# Changing a minibinder against a Bacteroidota response regulator

The target was a response regulator from Bacteroidota.

Target sequence: MFMSNTTALQKKAVKKALVVEDEGEMGLLLNLFLDEKDFELDYVQDLVHAEEYLENEQPAVVILDNRLPDGFGVDFIGFIKKKYPAIKIIMISGFPSAGDIAMENGADAFLEKPFTRGHLYETINRLML

Starting binder sequence: QMSRAELYAYIRPKARKYLERVRERRERYGGEPPEQTEEEFEREIDRLLERFFEKNGFDFPFQ

Co-folded model of the target and the binder:
């Protein structure tokens, strides 16, 4: 029996994304925007659990909010880039000033809230190509 | 396109998954699980949905 390449392409590898945010609405928004066929989302609500996650799991992308209960996301970017340089980092914030700091600290992209599903996908696809 | 009830039913399982994953990670990585009845957890899901829809509205998920 001959199987076509089209059948193999229908089941793409799912990429893992870690979402670091503490209120839940952003995590839920990202779950709604990101197709389950493309991404598997995990969630943590603070930096200590993000650090523990990264010691045990290797996501392709970390989506990081800035204001967290135990510190600022912008201060975590350098840690990720130093210890896990292959992980792509997207900072999300409602404050444009966090974007400049995030990019200076090594973030791969910044998304200002509010953002569209299209903008999110365009950003992730650019980083994963 | 979806009614409010249909949208609620579509999103509520995703909100549950969010809270379950958060709880799982805290349990795995050094937190004590909170003592929480099933009824209290269901209310937490509903509060998350209420905040989500308050912030984002009912038209937003498809933008």
């Amino acid at each position: 029996m001959f199987m076509s390449n089209t059948t193999a392409l229908q089941k793409k590898a799912v990429k893992k994304a870690l979402v670091v945010e503490d209120e839940g609405e952003m995590g839920l928004l990202l779950n709604l925007f990101l197709d389950e066929k493309d991404f598997e989302l995990d969630y943590v609500q603070d930096l200590v659990h993000a650090e523990e996650y990264l010691e045990n799991e290797q996501p392709a992308v970390v989506i990081l909010d800035n204001r967290l209960p135990d510190g600022f996301g912008v201060d975590f970017i350098g840690f990720i880039k130093k210890k896990y340089p292959a992980i792509k980092i997207i900072m999300i914030s409602g404050f444009p000033s966090a974007g400049d700091i995030a990019m200076e600290n090594g973030a791969d992209a910044f998304l200002e809230k509010p953002f569209t599903r299209g903008h999110l996908y365009e950003t992730i696809n650019r980083l994963m190509l | 396109q979806m009614s409010r009830a249909e949208l609620y039913a579509y999103i509520r399982p995703k909100a549950r998954k969010y809270l379950e994953r958060v709880r799982e990670r805290r349990e795995r990585y050094g937190g004590e699980p909170p003592e929480q009845t099933e009824e209290e957890f269901e209310r937490e899901i509903d509060r998350l949905l209420e905040r989500f829809f308050e912030k984002n509205g009912f038209d937003f998920p498809f933008q």

All structures were modelled, and every effect on binding was predicted from those models rather than measured.

## Binder helix 1 and its neighbors

Candidate 1 was Y18Q/R21H. Binder Y18 had hydrogen-bonded to target E21, Q45 and the G24 backbone while resting against G27 and Y43. Binder R21 had formed a salt bridge with target D42 and touched Y43. According to the prediction, this variant bound better than the starting design, and it became the baseline. Q18 hydrogen-bonded to the target backbone at G24 and L28, and H21 kept only target Y43. The shorter side chains may have fitted this surface more easily, but neither change was tested alone.

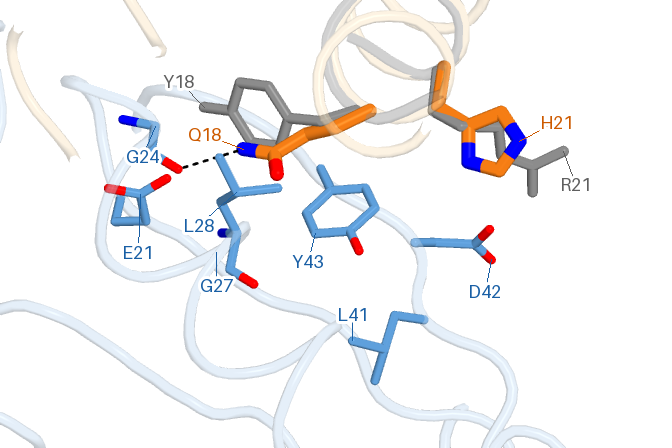
Y18Q/R21H near target G24, L28, D42 and Y43, with old side chains gray, new ones orange and target residues blue. These views use one predicted model apiece and draw its polar contacts as dashes; the text goes by what most predictions agree on, which may be fewer bonds.

Candidate 2, Q18Y/Y29H, replaced that backbone-bonding glutamine and a loop tyrosine lying against target E52 and N56. The pair was a predicted loss for binding and was dropped. Y18 bonded to target E21 and the G24 backbone, H29 bonded to target E52 and touched H49, and binder V22 left target Y43. Reduced nonpolar contact may have outweighed the new hydrogen bonds.

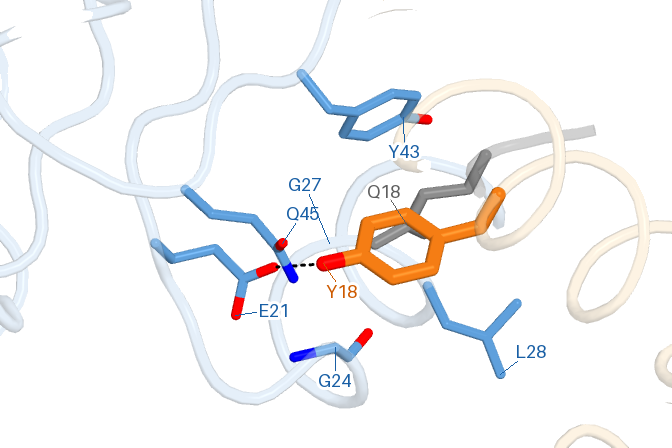
Q18Y beside target E21, G24, G27 and Y43.

Candidate 3 was H21Y/R28Y/F52M. H21 had touched target Y43, R28 had paired with target E57, and F52 in helix 2 had covered target E25, L28, L29 and L32. Modelled association was strongly disfavored relative to the baseline. Y21 added contact with target D42, but Y28 found no steady partner and M52 reached only target L28 and L32. Binder R25 also lost target E57. Thinner coverage of the leucines and the lost salt bridges were both plausible causes.

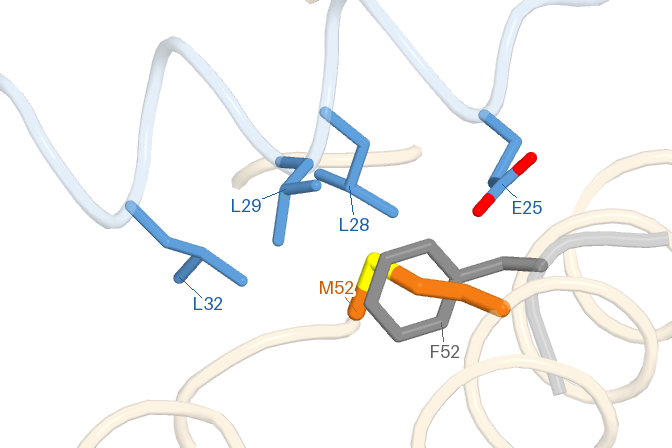
F52M against target E25, L28, L29 and L32.

Candidate 4, R25D/K55R, altered residues facing acidic groups: R25 had bridged to target D42 and E57 and touched Y53, and K55 in helix 2 had bridged to target E23 and E25. The changes weakened predicted binding. D25 only grazed target V44 and H49, while R55 kept the bridge to target E23 but not E25. Charge pairs had apparently been given up with little in return.

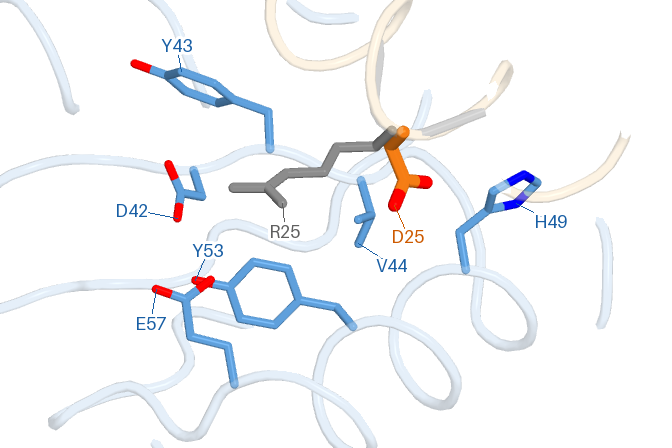
R25D among target D42, V44, H49, Y53 and E57.

Candidate 5 was Y10I/V22M/Y29Q. Y10 had brushed target L32, V22 had rested on target Y43 and Q45, and Y29 on target E52 and N56. According to the prediction, the variant bound worse than the baseline. I10 made no lasting contact, M22 kept the valine's partners, and Q29 merely skimmed target H49, E52 and Y53. Losing the loop's aromatic ring was a possible cause.

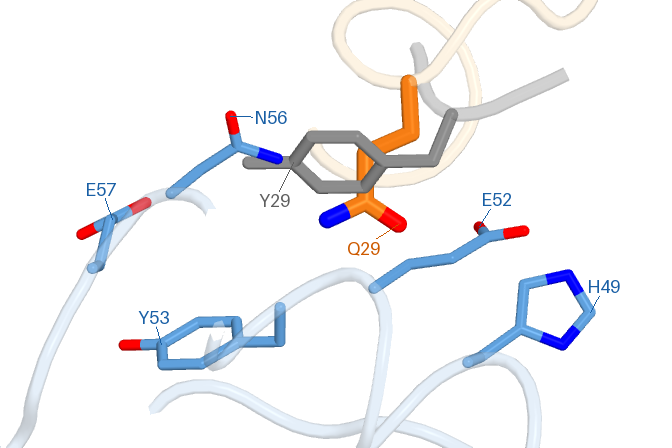
Y29Q near target H49, E52, Y53 and N56.

Candidate 6 was A9D/I11V/Q18Y/H21R, all in helix 1. A9 had had no steady partner, I11 had touched target L28 and L32, Q18 had bonded to the target backbone, and H21 had lain on target Y43. The set was a computed loss for binding. D9 stayed clear, V11 and R21 kept their predecessors' contacts, and Y18 traded the backbone bonds for one to target E21. The result was consistent with undoing candidate 1, although the other changes could have contributed.

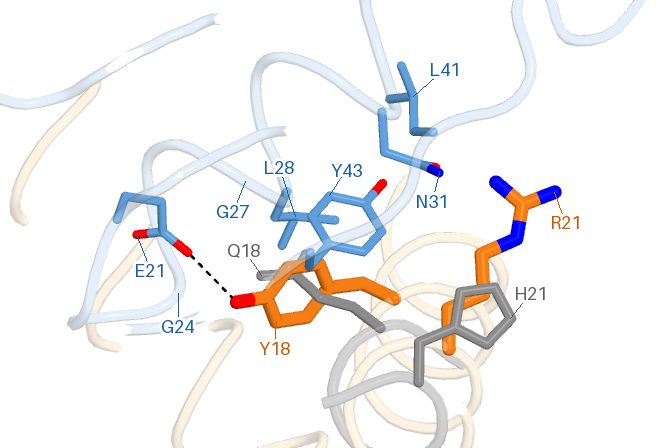
Q18Y/H21R near target E21, G24, G27 and Y43.

Candidate 7 was Q18Y/R25D/R28K. Q18 had bonded to the backbone of target G24 and L28, R25 had bridged to target D42 and E57, and R28 to target E57. For this binder, predicted association was favored over the baseline, and all three changes were carried forward. Y18 bonded to target E21 and the G24 backbone and spread across G27, L28, N31 and Y43. D25 bonded to the backbone of target Y43 despite the nearby negative charge of target D42, and binder H21 gained a bond to the backbone of target L41. K28 had no steady contact. Q18Y and R25D had each appeared in losing candidates, so context seemed to matter: here helix 1 may have settled differently against the target strand.

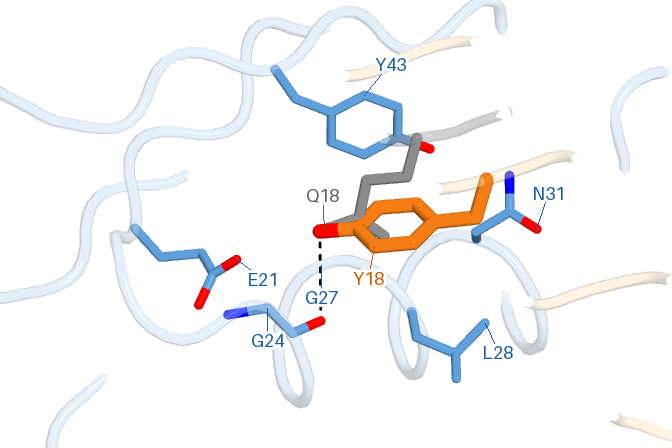
Q18Y among target E21, G24, L28, N31 and Y43.

## Binder helix 2 and the C-terminal tail

Candidate 8 was I11V/N56F/F58W/F60V. I11 had touched target L32, and N56 in helix 2 had grazed target L29. In the tail, F58 had lacked a steady partner and F60 had covered target L29, L32 and F33. The changes strengthened modelled binding and entered the baseline. F56 lay against target E25, M26 and L29, whereas V60 only brushed target F33. V11 kept target L32, W58 remained off the interface, and binder R51 replaced K55 in a salt bridge with target E25. The new ring at position 56 may have more than repaid the one lost at 60.

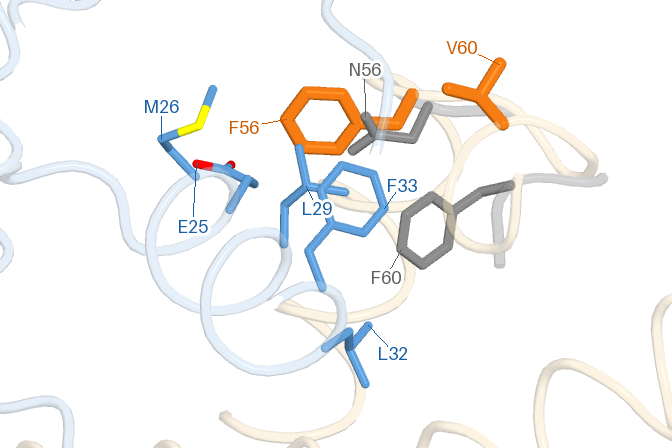
N56F/F60V over target E25, M26, L29, L32 and F33.

Candidate 9, P61L, replaced a tail proline that had scarcely reached target F33. According to the prediction, the variant bound better than the baseline, and L61 was kept. The leucine nestled against target L32 and F33, and binder V60 gained target L29. The longer nonpolar side chain probably buried more of this hydrophobic patch, and removing proline may also have let the tail adjust.

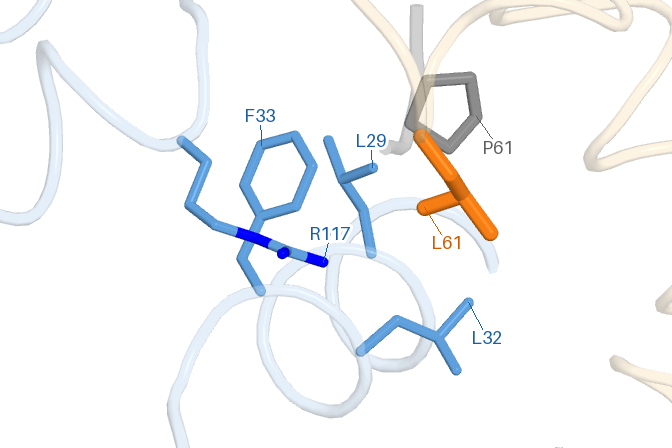
P61L beside target L29, L32 and F33.

Candidate 10, F56R, removed the ring covering target E25, M26 and L29. It was a predicted loss for binding. R56 held only target L29 and came close to the positive target K113. Binder V60 lost target L29, and L61 lost target F33. Charge repulsion and poorer nonpolar coverage were the likely costs.

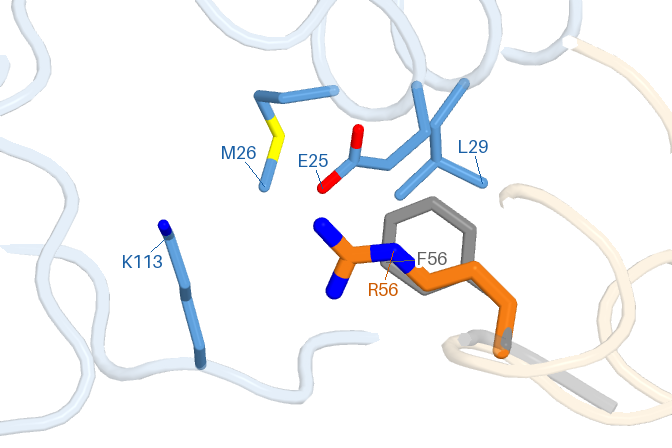
F56R near target E25, M26, L29 and K113.

Candidate 11, F56M, replaced the same ring over target E25, M26 and L29. Computed association was on par with the baseline, which retained F56. Methionine preserved those contacts, and binder K55 regained its bridge to target E25. This suggested that the site needed nonpolar bulk more than aromaticity.

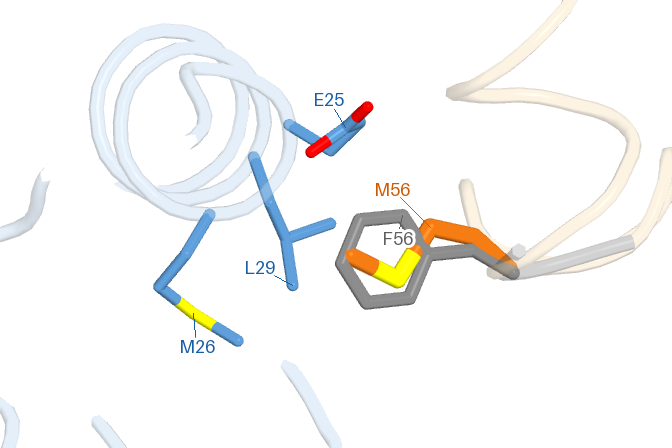
F56M against target E25, M26 and L29.

Candidate 12, A15Q/F56H, changed that ring along with a helix 1 alanine that sat against target L28. The pair greatly weakened predicted binding. The binder could not be placed reliably on the target, so no contacts were available to explain the result. Either polar replacement might have disrupted a nonpolar contact.

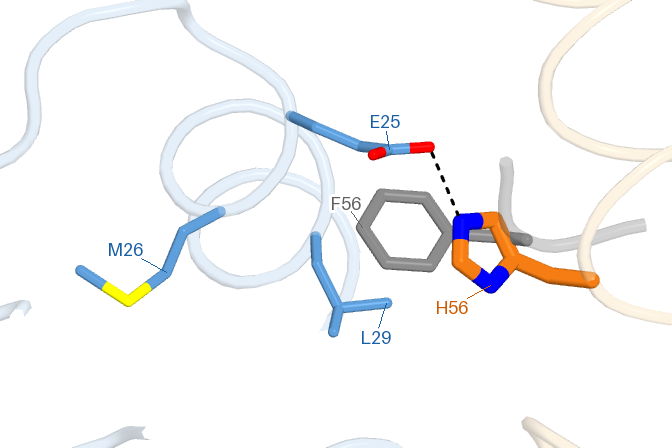
F56H with target E25, M26 and L29.

## The binder face spanning target L28, Y43 and Y53

Candidate 13 was A15Q/D25E/G31S/L48V. A15 had touched target L28, D25 had bonded to the backbone of target Y43, loop residue G31 had grazed target H49, and L48 in helix 2 had covered target G24, E25 and L28. According to the prediction, the variant bound far worse than the baseline. Q15 and S31 kept the same partners, but V48 only skimmed target G24 and E25. Binder E25 lost the backbone bond while remaining near target D42, and Y18 lost its bond to target G24. Crowding at position 15, uncompensated repulsion at 25 and a gap at 48 were all possible.

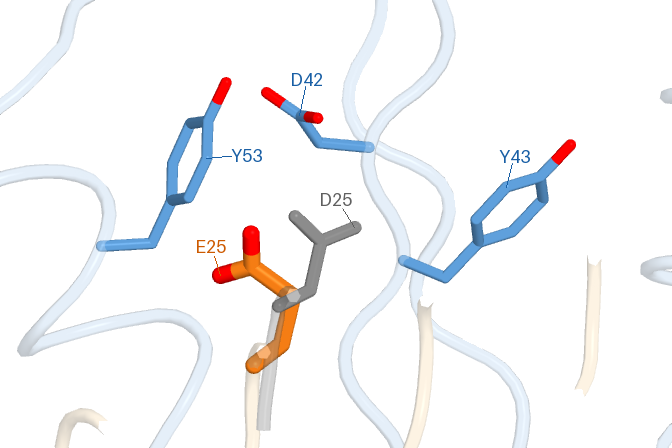
D25E near target D42, Y43 and Y53.

Candidate 14 was A15L/Y18Q/H21F/Y29R. A15 had met target L28, and Y18 had spanned target G24, G27, L28, N31 and Y43. H21 had bonded to target D42 and the L41 backbone, and Y29 had touched target Y53 and bonded to E57. The set was a large predicted loss for binding. L15 still touched target L28, and Q18 bonded to the target backbone but covered less surface. F21 made no hydrogen bonds, R29 turned to target H49, and binder D25 lost its hold on target D42 and Y43. Helix 1 appeared to have loosened from the target strand, though no single change could be blamed.

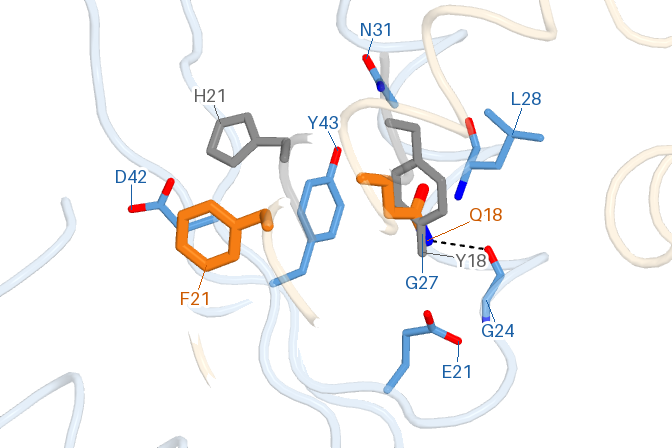
Y18Q/H21F among target G24, L28, N31, D42 and Y43.

Candidate 15 was Y18F/V22T/Y29L/F52W. Y18 had bonded to the backbone of target G24, V22 had touched target Y43, Y29 had bonded to target E57, and F52 had covered target E25, L28, L29 and L32. Modelled association was strongly disfavored relative to the baseline. F18 lost target G24, and L29 lay against target H49, E52 and Y53 without a hydrogen bond. T22 kept its partner, and W52 kept its contacts and added a bond to the backbone of target E25, but binder V60 left target L29. The missing tyrosine hydroxyls or the bulkier tryptophan could have been responsible.

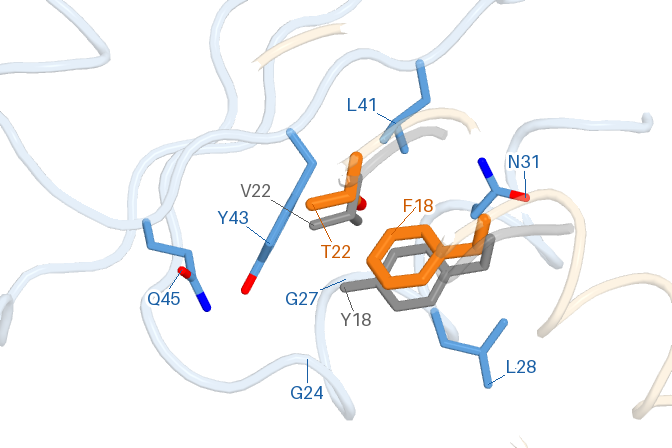
Y18F/V22T near target G24, G27, L28, N31 and Y43.

Candidate 16, R26K, changed a helix 1 arginine in glancing contact with target Q45. It left predicted binding unchanged and was not adopted. Lysine touched target Q45 just as lightly, as might be expected of a charge-preserving swap at the rim.

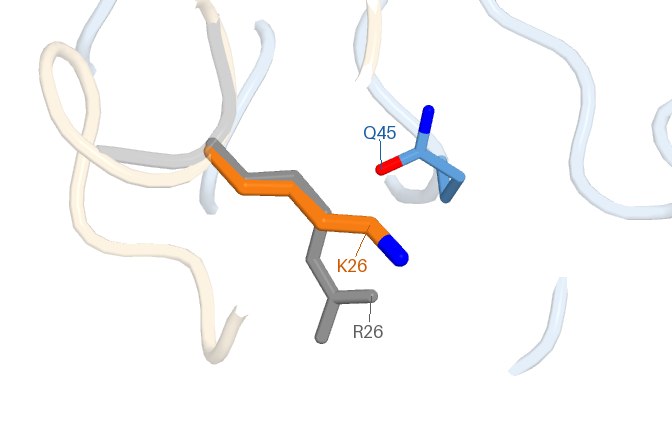
R26K beside target Q45.

Candidate 17, D25N, neutralized the aspartate that sat beside target D42 and bonded to the backbone of target Y43. According to the prediction, the variant bound about as well as the baseline, so D25 stayed. N25 kept the backbone bond and added a hydrogen bond to target D42. Since relieving the repulsion brought no clear gain, side-chain length and the backbone bond probably mattered more than charge.

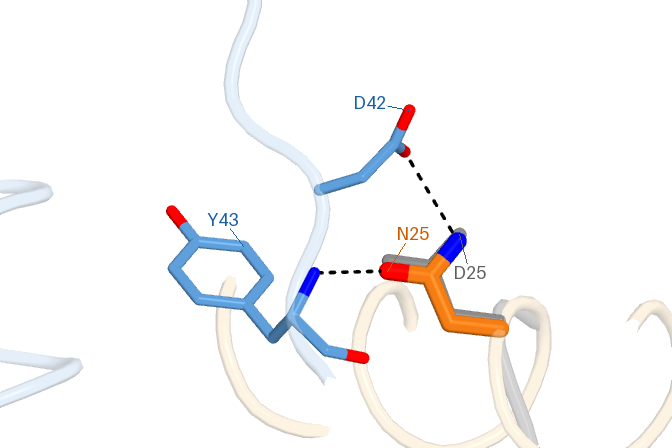
D25N beside target D42 and Y43.

## The whole interface

The best design was candidate 9, predicted to bind far better than the start, with a confidently modelled interface. It carried I11V/R21H/R25D/R28K/N56F/F58W/F60V/P61L, and position 18 had returned to tyrosine.

Final binder sequence: QMSRAELYAYVRPKARKYLEHVREDREKYGGEPPEQTEEEFEREIDRLLERFFEKFGWDVLFQ

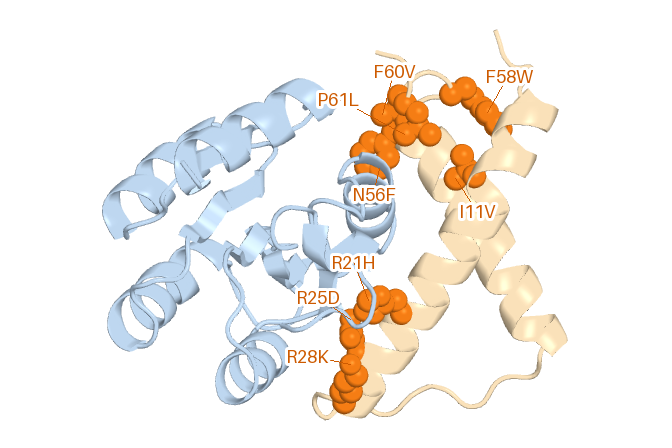
The final complex, with the target pale blue, the binder pale orange and side chains that differ from the start as orange spheres.

The predictions favored broad nonpolar coverage of the target helix bearing M26, L28, L29, L32 and F33, supplied by binder V11, A15, L48, F52, F56, V60 and L61. The clearest evidence came from single changes: leucine was preferred to proline at 61, and phenylalanine or methionine to arginine at 56, near target K113.

Along helix 1, the predictions favored hydrogen bonds to the target backbone: binder Y18 to target G24, H21 to target L41, and a short aspartate or asparagine at 25 to target Y43. At the edges, binder Y29 met target Y53 and E57, and binder R51 and K55 paired with target E25 and E23, respectively. Binder position 26 accepted either arginine or lysine.

Besides arginine at 56, the predictions argued against enlarging binder A15, shortening L48, replacing F52 or Y29, putting phenylalanine or tyrosine at 21, and lengthening D25 to glutamate. Those cautions were less certain, because each came only from candidates with several changes.